Q: What is the target?

A: It is a phasin family protein from Pseudophaeobacter, or possibly one domain of it.

Q: These are the sequences, beginning with the target: MTKTKQGHGARPNGQTASPFNSPLNFLQLLGTITKAQASGWQQVVRMNQEYLEFLNQRLERDRELSTDLADKKDPAEAWSALVEFYQTAQRDYAAEVDRLTELYANGARAATADIQQQLEETSAMAMNSAFNAASATKSDAV

And the starting 72-residue minibinder: SKLSEWKKEIFKLVLPAIAFDVKIAGLYGNAEEILRDFFEAVVAADDDDDDDDDEEVFEEFLEEFEEFLEEL

The two are predicted to dock like this:
Amino acid sequence: MTKTKQGHGARPNGQTASPFNSPLNFLQLLGTITKAQASGWQQVVRMNQEYLEFLNQRLERDRELSTDLADKKDPAEAWSALVEFYQTAQRDYAAEVDRLTELYANGARAATADIQQQLEETSAMAMNSAFNAASATKSDAV
Amino acid sequence: SKLSEWKKEIFKLVLPAIAFDVKIAGLYGNAEEILRDFFEAVVAADDDDDDDDDEEVFEEFLEEFEEFLEEL
């Protein structure tokens, strides 16, 4: 059982080894670009949603402060409420910066991973094309 | 009635933080309405409500509030 392919076939002396010699590779590239654009849009949407939730939280805390101050009859209690309001504001803004930074970093890691995968796939396709061209030449010689 | 002096001082200290929140939210066109809602909530809890004093005090706060919004 030694025959793995037909013993003859009209093959040209060489094959074109262009990275864009296949419509399938071009369509895969377009599909990859489209996926990357959709992923980037989803990231923008997530960051906008987080930011809008944060703004709503801040405006709610402002409204709650008016209620807190209305309940205070002693200047010391009102001062304490004010100090707590500013401390909460500092924490809220710092936490928001941290959340947006993490969302951005997650998006950047995902985009980097996608780029690395694309480079690996492109390199593999180029190597397979070169191997196939070399194998076709070797098969003709044999 | 008169808004107590210590409440006026507390209000002045709150104005920058509220102005910053209003600026971040992009609500410049609603700045007076937002401040008035805040002021009326606090004044409504004050048993010594006086319409004449309240409006004059509000206008002082509004002027300071709008100055903060312009600086930001």

Where does the minibinder sit?

A: Two of its helices lie on a mostly helical target surface, where leucines and aromatics such as Leu69, Trp79, Phe85 and Tyr86 adjoin the charged Arg58 and Asp62. All structures and outcomes here are computed predictions, not measurements. Residues we number below 50 are the binder's, and the rest are the target's.

Q: With the starting design as the reference, what do Phe20 to Ile and Phe38 to Ala do?

A: Phe20 rests on target Tyr93, and Phe38 on Asp62, Leu65 and Ser66. The mutant is a large predicted loss, with no reliable placement on the target. Removing both rings may cost too much buried surface.

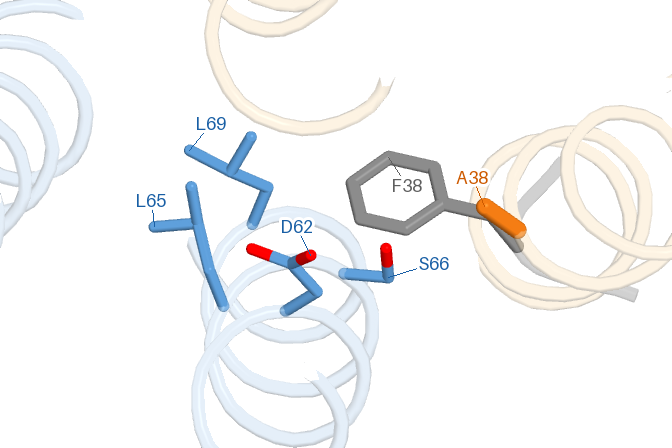
Phe38 to Ala near Asp62, Leu65 and Ser66, with the old side chain gray, the new one orange and target residues blue. Each close-up shows one of several predicted models, with close polar atoms joined by dashes; the text follows the consensus of the predictions, so the two can differ.

Q: What about Pro16 to Ser with Ala17 to Leu?

A: Pro16 grazes Tyr86, while Ala17 sits against Phe85 and Tyr86. This pair is predicted to bind far worse. Its position is uncertain, so contacts cannot say which mutation is responsible.

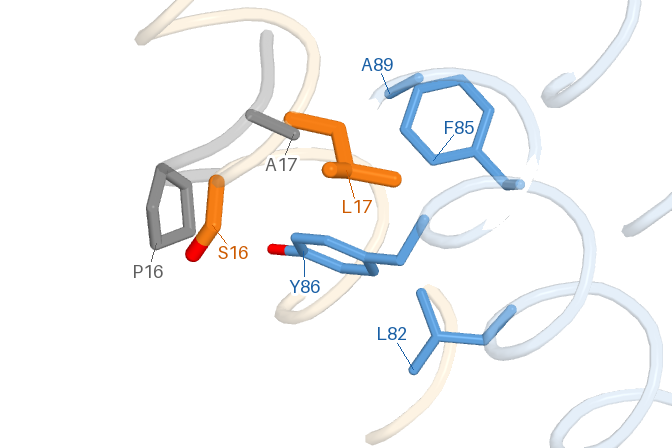
Ala17 to Leu and Pro16 to Ser, overlaid on the reference pose near Phe85 and Tyr86.

Q: And Val14 to Asn, Ala17 to Gln and Ala25 to Gly?

A: Val14 touches Leu65 and Leu82, Ala17 the two rings, and Ala25 Leu55. The set is predicted to be very damaging, and no dependable complex emerges. Amides may suit these oily contacts poorly, and glycine can loosen a helix.

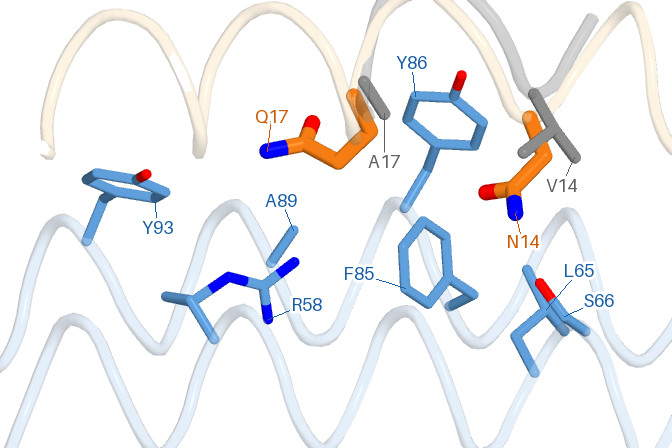
Ala17 to Gln and Val14 to Asn near Leu65, Phe85 and Tyr86.

Q: How do Trp6 to Phe and Phe20 to Met fare?

A: Trp6 lies along the target's Lys72 to Asp74 loop, Pro75 and Ala78, and Phe20 meets Tyr93. The mutant is far inferior by the score and lacks a convincing pose. Both replacements remain hydrophobic, so ring size and shape may matter.

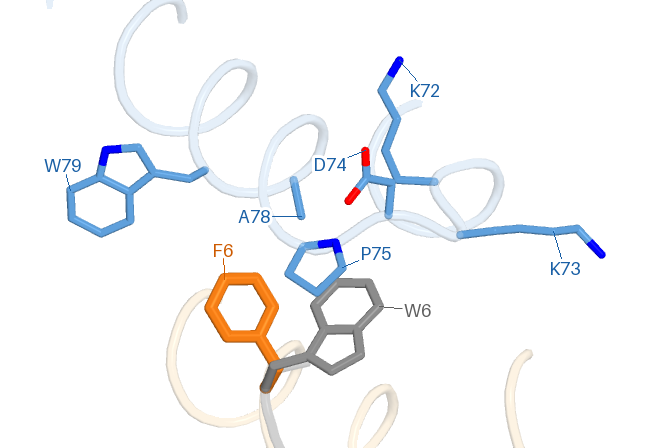
Trp6 to Phe beside Lys73, Asp74, Pro75 and Ala78.

Q: What happens with Ile10 to His, Pro16 to Ala and Ala45 to Leu?

A: Ile10 nestles among Leu69, Ala78, Trp79 and Leu82. Pro16 brushes Tyr86, and Ala45 meets Ala70. A large loss is predicted, with the docking unresolved. Histidine's polar ring may fit that greasy pocket badly, though it is not tested alone.

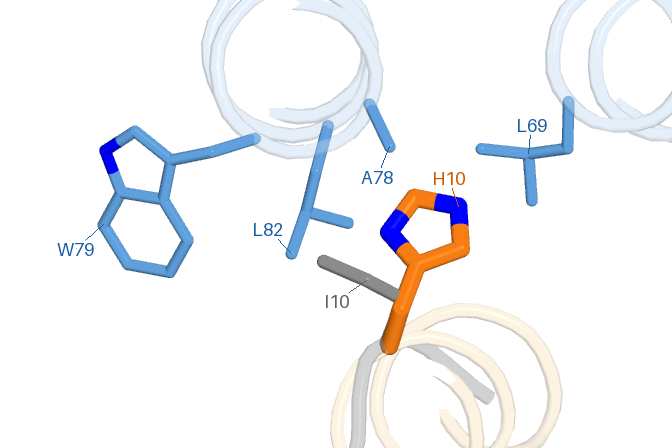
Ile10 to His, overlaid on the reference pose among Leu69, Ala78, Trp79 and Leu82.

Q: What of Lys7 to Gln, Leu13 to Asp and Phe38 to Gly?

A: Lys7 skims Leu69 and Lys72. Leu13 leans on Trp79 and Leu82, with a backbone hydrogen bond to Tyr86, and Phe38 covers Leu65 and its neighbours. The mutant is predicted to bind much more weakly, in no settled orientation. Burying a charge and removing a ring could both contribute.

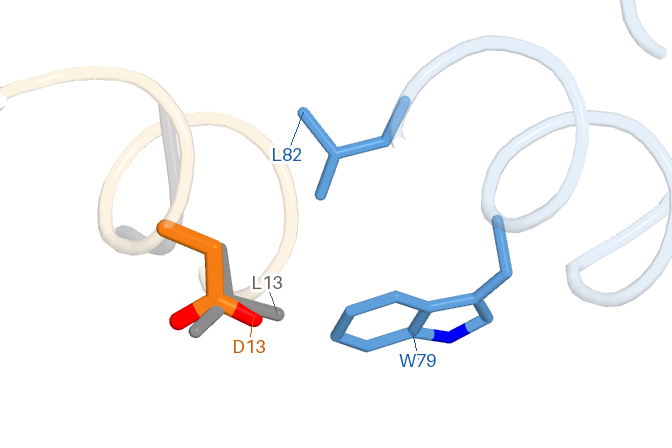
Leu13 to Asp beside Trp79 and Leu82.

Q: Suppose Ile10 to His comes with Val14 to Glu and Ala45 to Glu?

A: The original residues all have nonpolar partners: Ile10 its pocket, Val14 two leucines, and Ala45 Ala70. This is predicted to be severely damaging, leaving no trustworthy interface. Glutamate is probably costly to strip of water there.

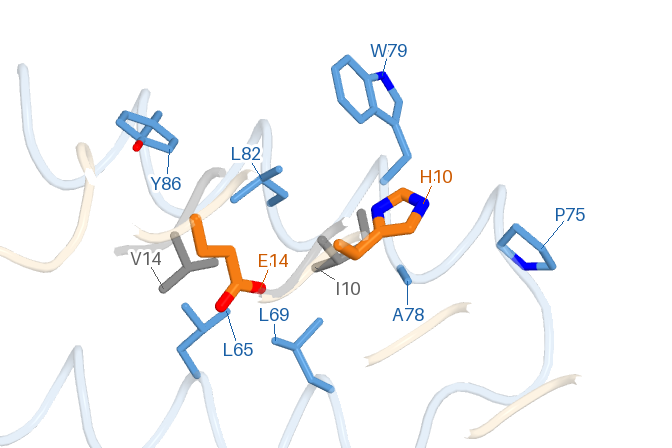
Ile10 to His and Val14 to Glu, overlaid on the reference pose near Leu65, Leu69 and Leu82.

Q: And Val14 to Leu, Ala25 to Tyr and Phe38 to His?

A: Val14 and Phe38 share Leu65, while Ala25 touches Leu55. The result is a large predicted loss without a credible pose. Crowding at 14 or 25 is one possible cause.

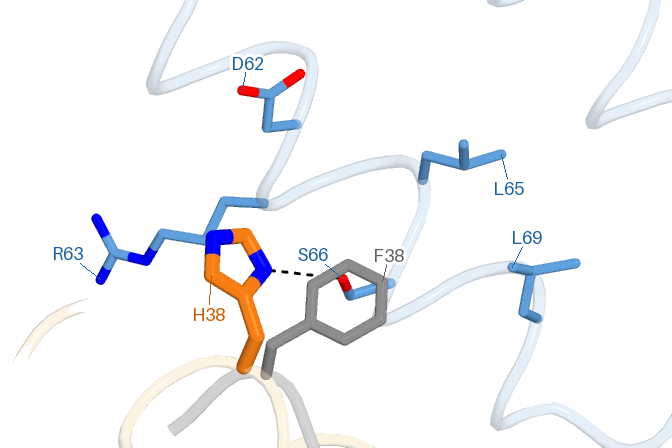
Phe38 to His near Asp62, Leu65 and Ser66.

Q: What about Ile24 to Leu with Phe38 to Gln?

A: Ile24 contacts Tyr51 and Leu55, and its backbone hydrogen-bonds to Tyr51. Phe38 spans Asp62, Leu65 and Ser66. The pair is predicted to be tolerated, about level with the reference, which stays.

Leu24 meets Tyr93 instead, and Gln38 keeps Asp62 and Ser66 but not Leu65. Leu13 loses Trp79, while Ala41 settles on Ser66 and Lys7 hydrogen-bonds to the backbone of Leu69 and Lys72. The new contacts may offset the lost ones.

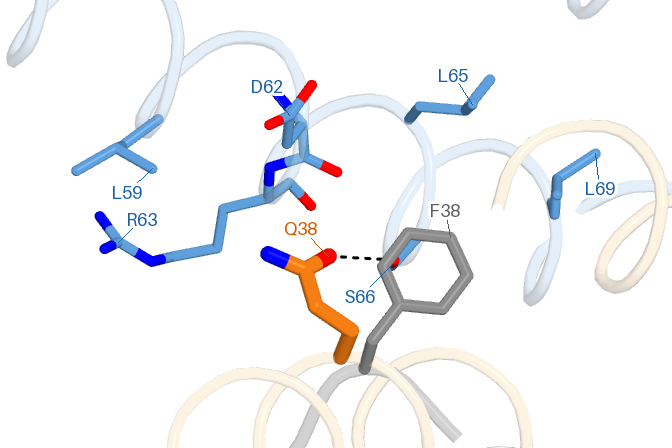
Phe38 to Gln near Asp62, Leu65 and Ser66.

Q: How about Leu13 to Ser and Val14 to Arg?

A: Both original side chains press on Leu82, with Trp79 and Leu65 to either side. The mutant is predicted to bind far worse and cannot be placed reliably. Arginine's long, charged side chain seems ill suited between leucines.

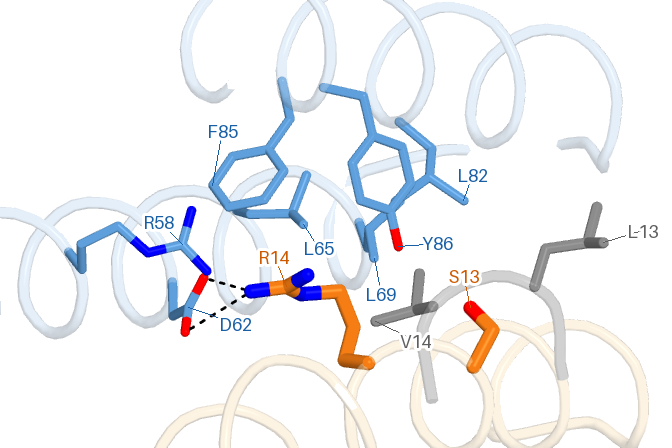
Val14 to Arg and Leu13 to Ser near Leu65, Leu82 and Tyr86.

Q: And Leu13 to Met, Ile24 to Trp and Phe38 to Thr?

A: Their present partners include Trp79, Tyr51 and Leu65, respectively. This combination is much inferior by the score, and its pose is doubtful. Tryptophan may be too bulky at 24, but the effects cannot be separated.

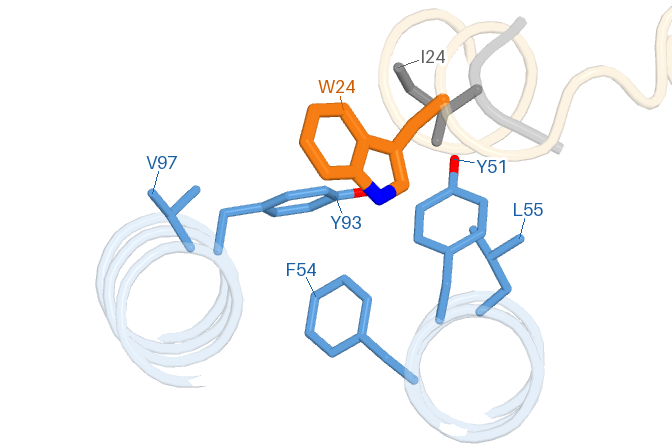
Ile24 to Trp near Tyr51, Leu55 and Tyr93.

Q: What do Ala17 to Met, Asp21 to Arg and Leu27 to Val do?

A: Ala17 faces Phe85 and Tyr86, and loop residue Leu27 grazes Leu59. Asp21 forms a salt bridge with Arg58 and a hydrogen bond with Tyr93, despite lying near the like-charged Asp62. A heavy loss is predicted, with no clear binding mode. Reversing the charge would plausibly turn attraction to Arg58 into repulsion.

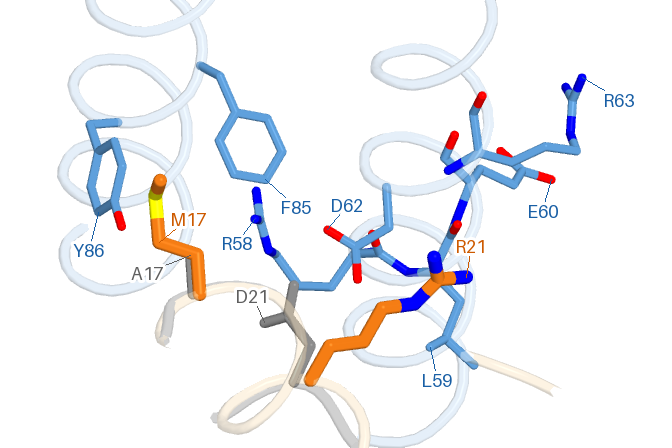
Asp21 to Arg and Ala17 to Met, overlaid on the reference pose near Arg58, Asp62 and Phe85.

Q: What of Ile18 to Ala with Phe38 to Gly?

A: Ile18 lightly touches Asp62, which Phe38 contacts along with Leu65 and Ser66. The mutant is predicted to bind far more weakly, without a firm placement. Trimming both may leave this patch uncovered.

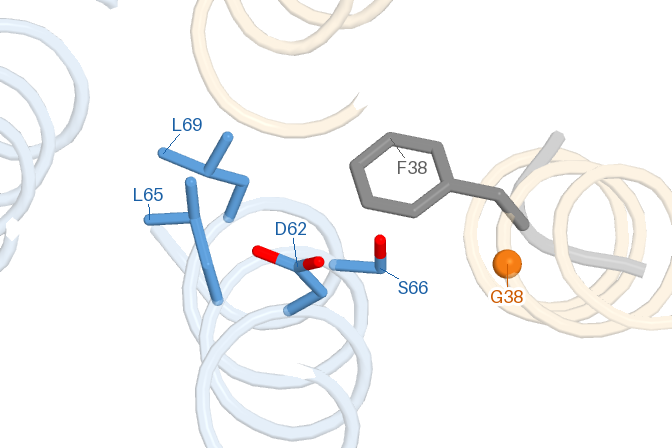
Phe38 to Gly near Asp62, Leu65 and Ser66.

Q: And Leu13 to Gly with Ala41 to Val?

A: Leu13 lies against Trp79 and Leu82, while Ala41 only skims Ser66 and Ala70. This is a predicted gain, and the mutant becomes the reference.

Gly13 gives up the side-chain packing but keeps the backbone hydrogen bond to Tyr86. Val41 rests on Ser66 and Thr67, Ala17 adds a backbone hydrogen bond to Tyr86, and Phe38 reaches Leu69. The helices may seat more snugly, though neither mutation can be credited alone.

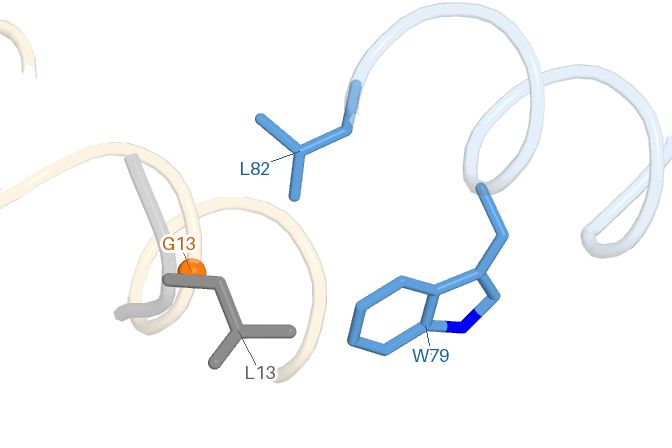
Leu13 to Gly beside Trp79 and Leu82.

Q: On that reference, what about Lys7 to Arg, Phe11 to Met and Ala17 to Ile?

A: Lys7 brushes Leu69, Ala70 and Lys72, and Phe11 has no lasting target contact. Ala17 touches Phe85 and Tyr86, hydrogen-bonding to the latter. The trio is predicted to be advantageous and is carried forward as the reference.

Arg7 hydrogen-bonds to the backbone of Leu69 and Lys72, and Met11 still has no steady partner. Ile17 loses the hydrogen bond but adds Ala89 to its packing, while Val14 lets go of Leu65. Arginine's reach and isoleucine's added surface may both help. Since Leu, Gln and Met at 17 appear in predicted losses, shape or accompanying mutations probably matter more than bulk.

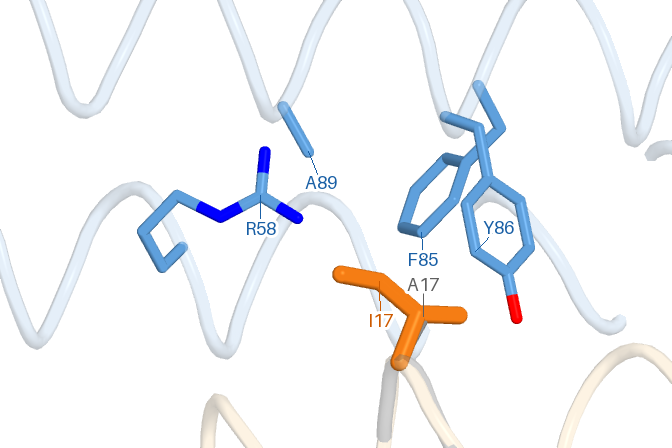
Ala17 to Ile near Phe85, Tyr86 and Ala89.

Q: What happens with Arg7 to Lys, Ile24 to Met and Phe38 to Gln?

A: Arg7 holds the target backbone, Ile24 meets Tyr51 and Tyr93, and Phe38 stretches from Asp62 to Leu69. The mutant is predicted to bind much worse, so the reference stands.

Lys7 loses both hydrogen bonds, Met24 keeps its backbone bond to Tyr51 but packs only against Tyr93, and Gln38 drops Leu65 and Leu69. Ile18 leaves Phe85 and Leu27 leaves Leu59, although Trp6 gains Lys72 and Val14 regains Leu65. Gln38 is tolerated in the earlier mutant where Lys7 makes those bonds, so the combined losses probably explain the difference.

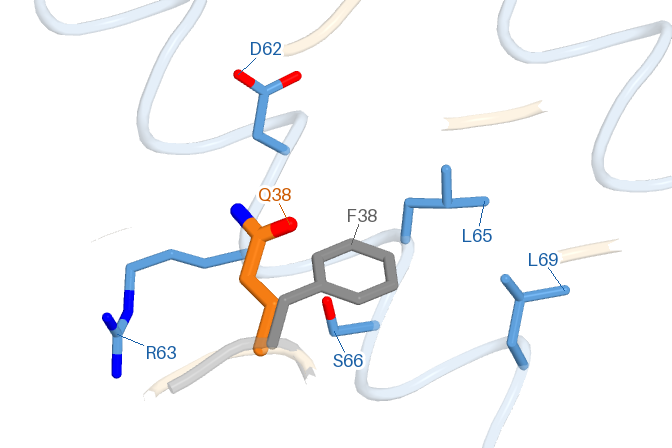
Phe38 to Gln near Asp62, Leu65, Ser66 and Leu69.

Q: Which design is best overall?

A: The one carrying Arg7, Met11, Gly13, Ile17 and Val41. It is predicted to bind far better than the start, with a confidently modelled interface.

Its sequence is: SKLSEWRKEIMKGVLPIIAFDVKIAGLYGNAEEILRDFFEVVVAADDDDDDDDDEEVFEEFLEEFEEFLEEL

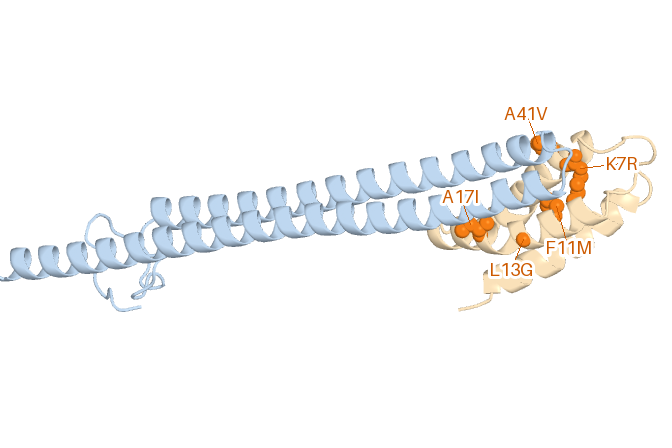
The final complex, with the target pale blue, the binder pale orange and changed side chains as orange spheres.

Q: What does this target want from a binder?

A: The predictions favor a hydrophobic stripe on the first helix: Trp6 by Pro75, Ile10 in the Leu69 and Trp79 pocket, Val14 on Leu82, Ile17 against Phe85 and Tyr86, and Phe20 and Ile24 at Tyr93. They also favor an acid at 21 for Arg58 and a hydrogen-bond donor such as arginine at 7. On the second helix, they favor Phe38 over Leu65 and Leu69, and Val41 in company with Gly13 on the first.

Because mutations come in groups, single-position preferences remain inferences. The predictions disfavor combinations that put polar or charged groups at 10 or 14, reverse the charge at 21, place large rings at 24 or 25, or cut 38 down to alanine or glycine.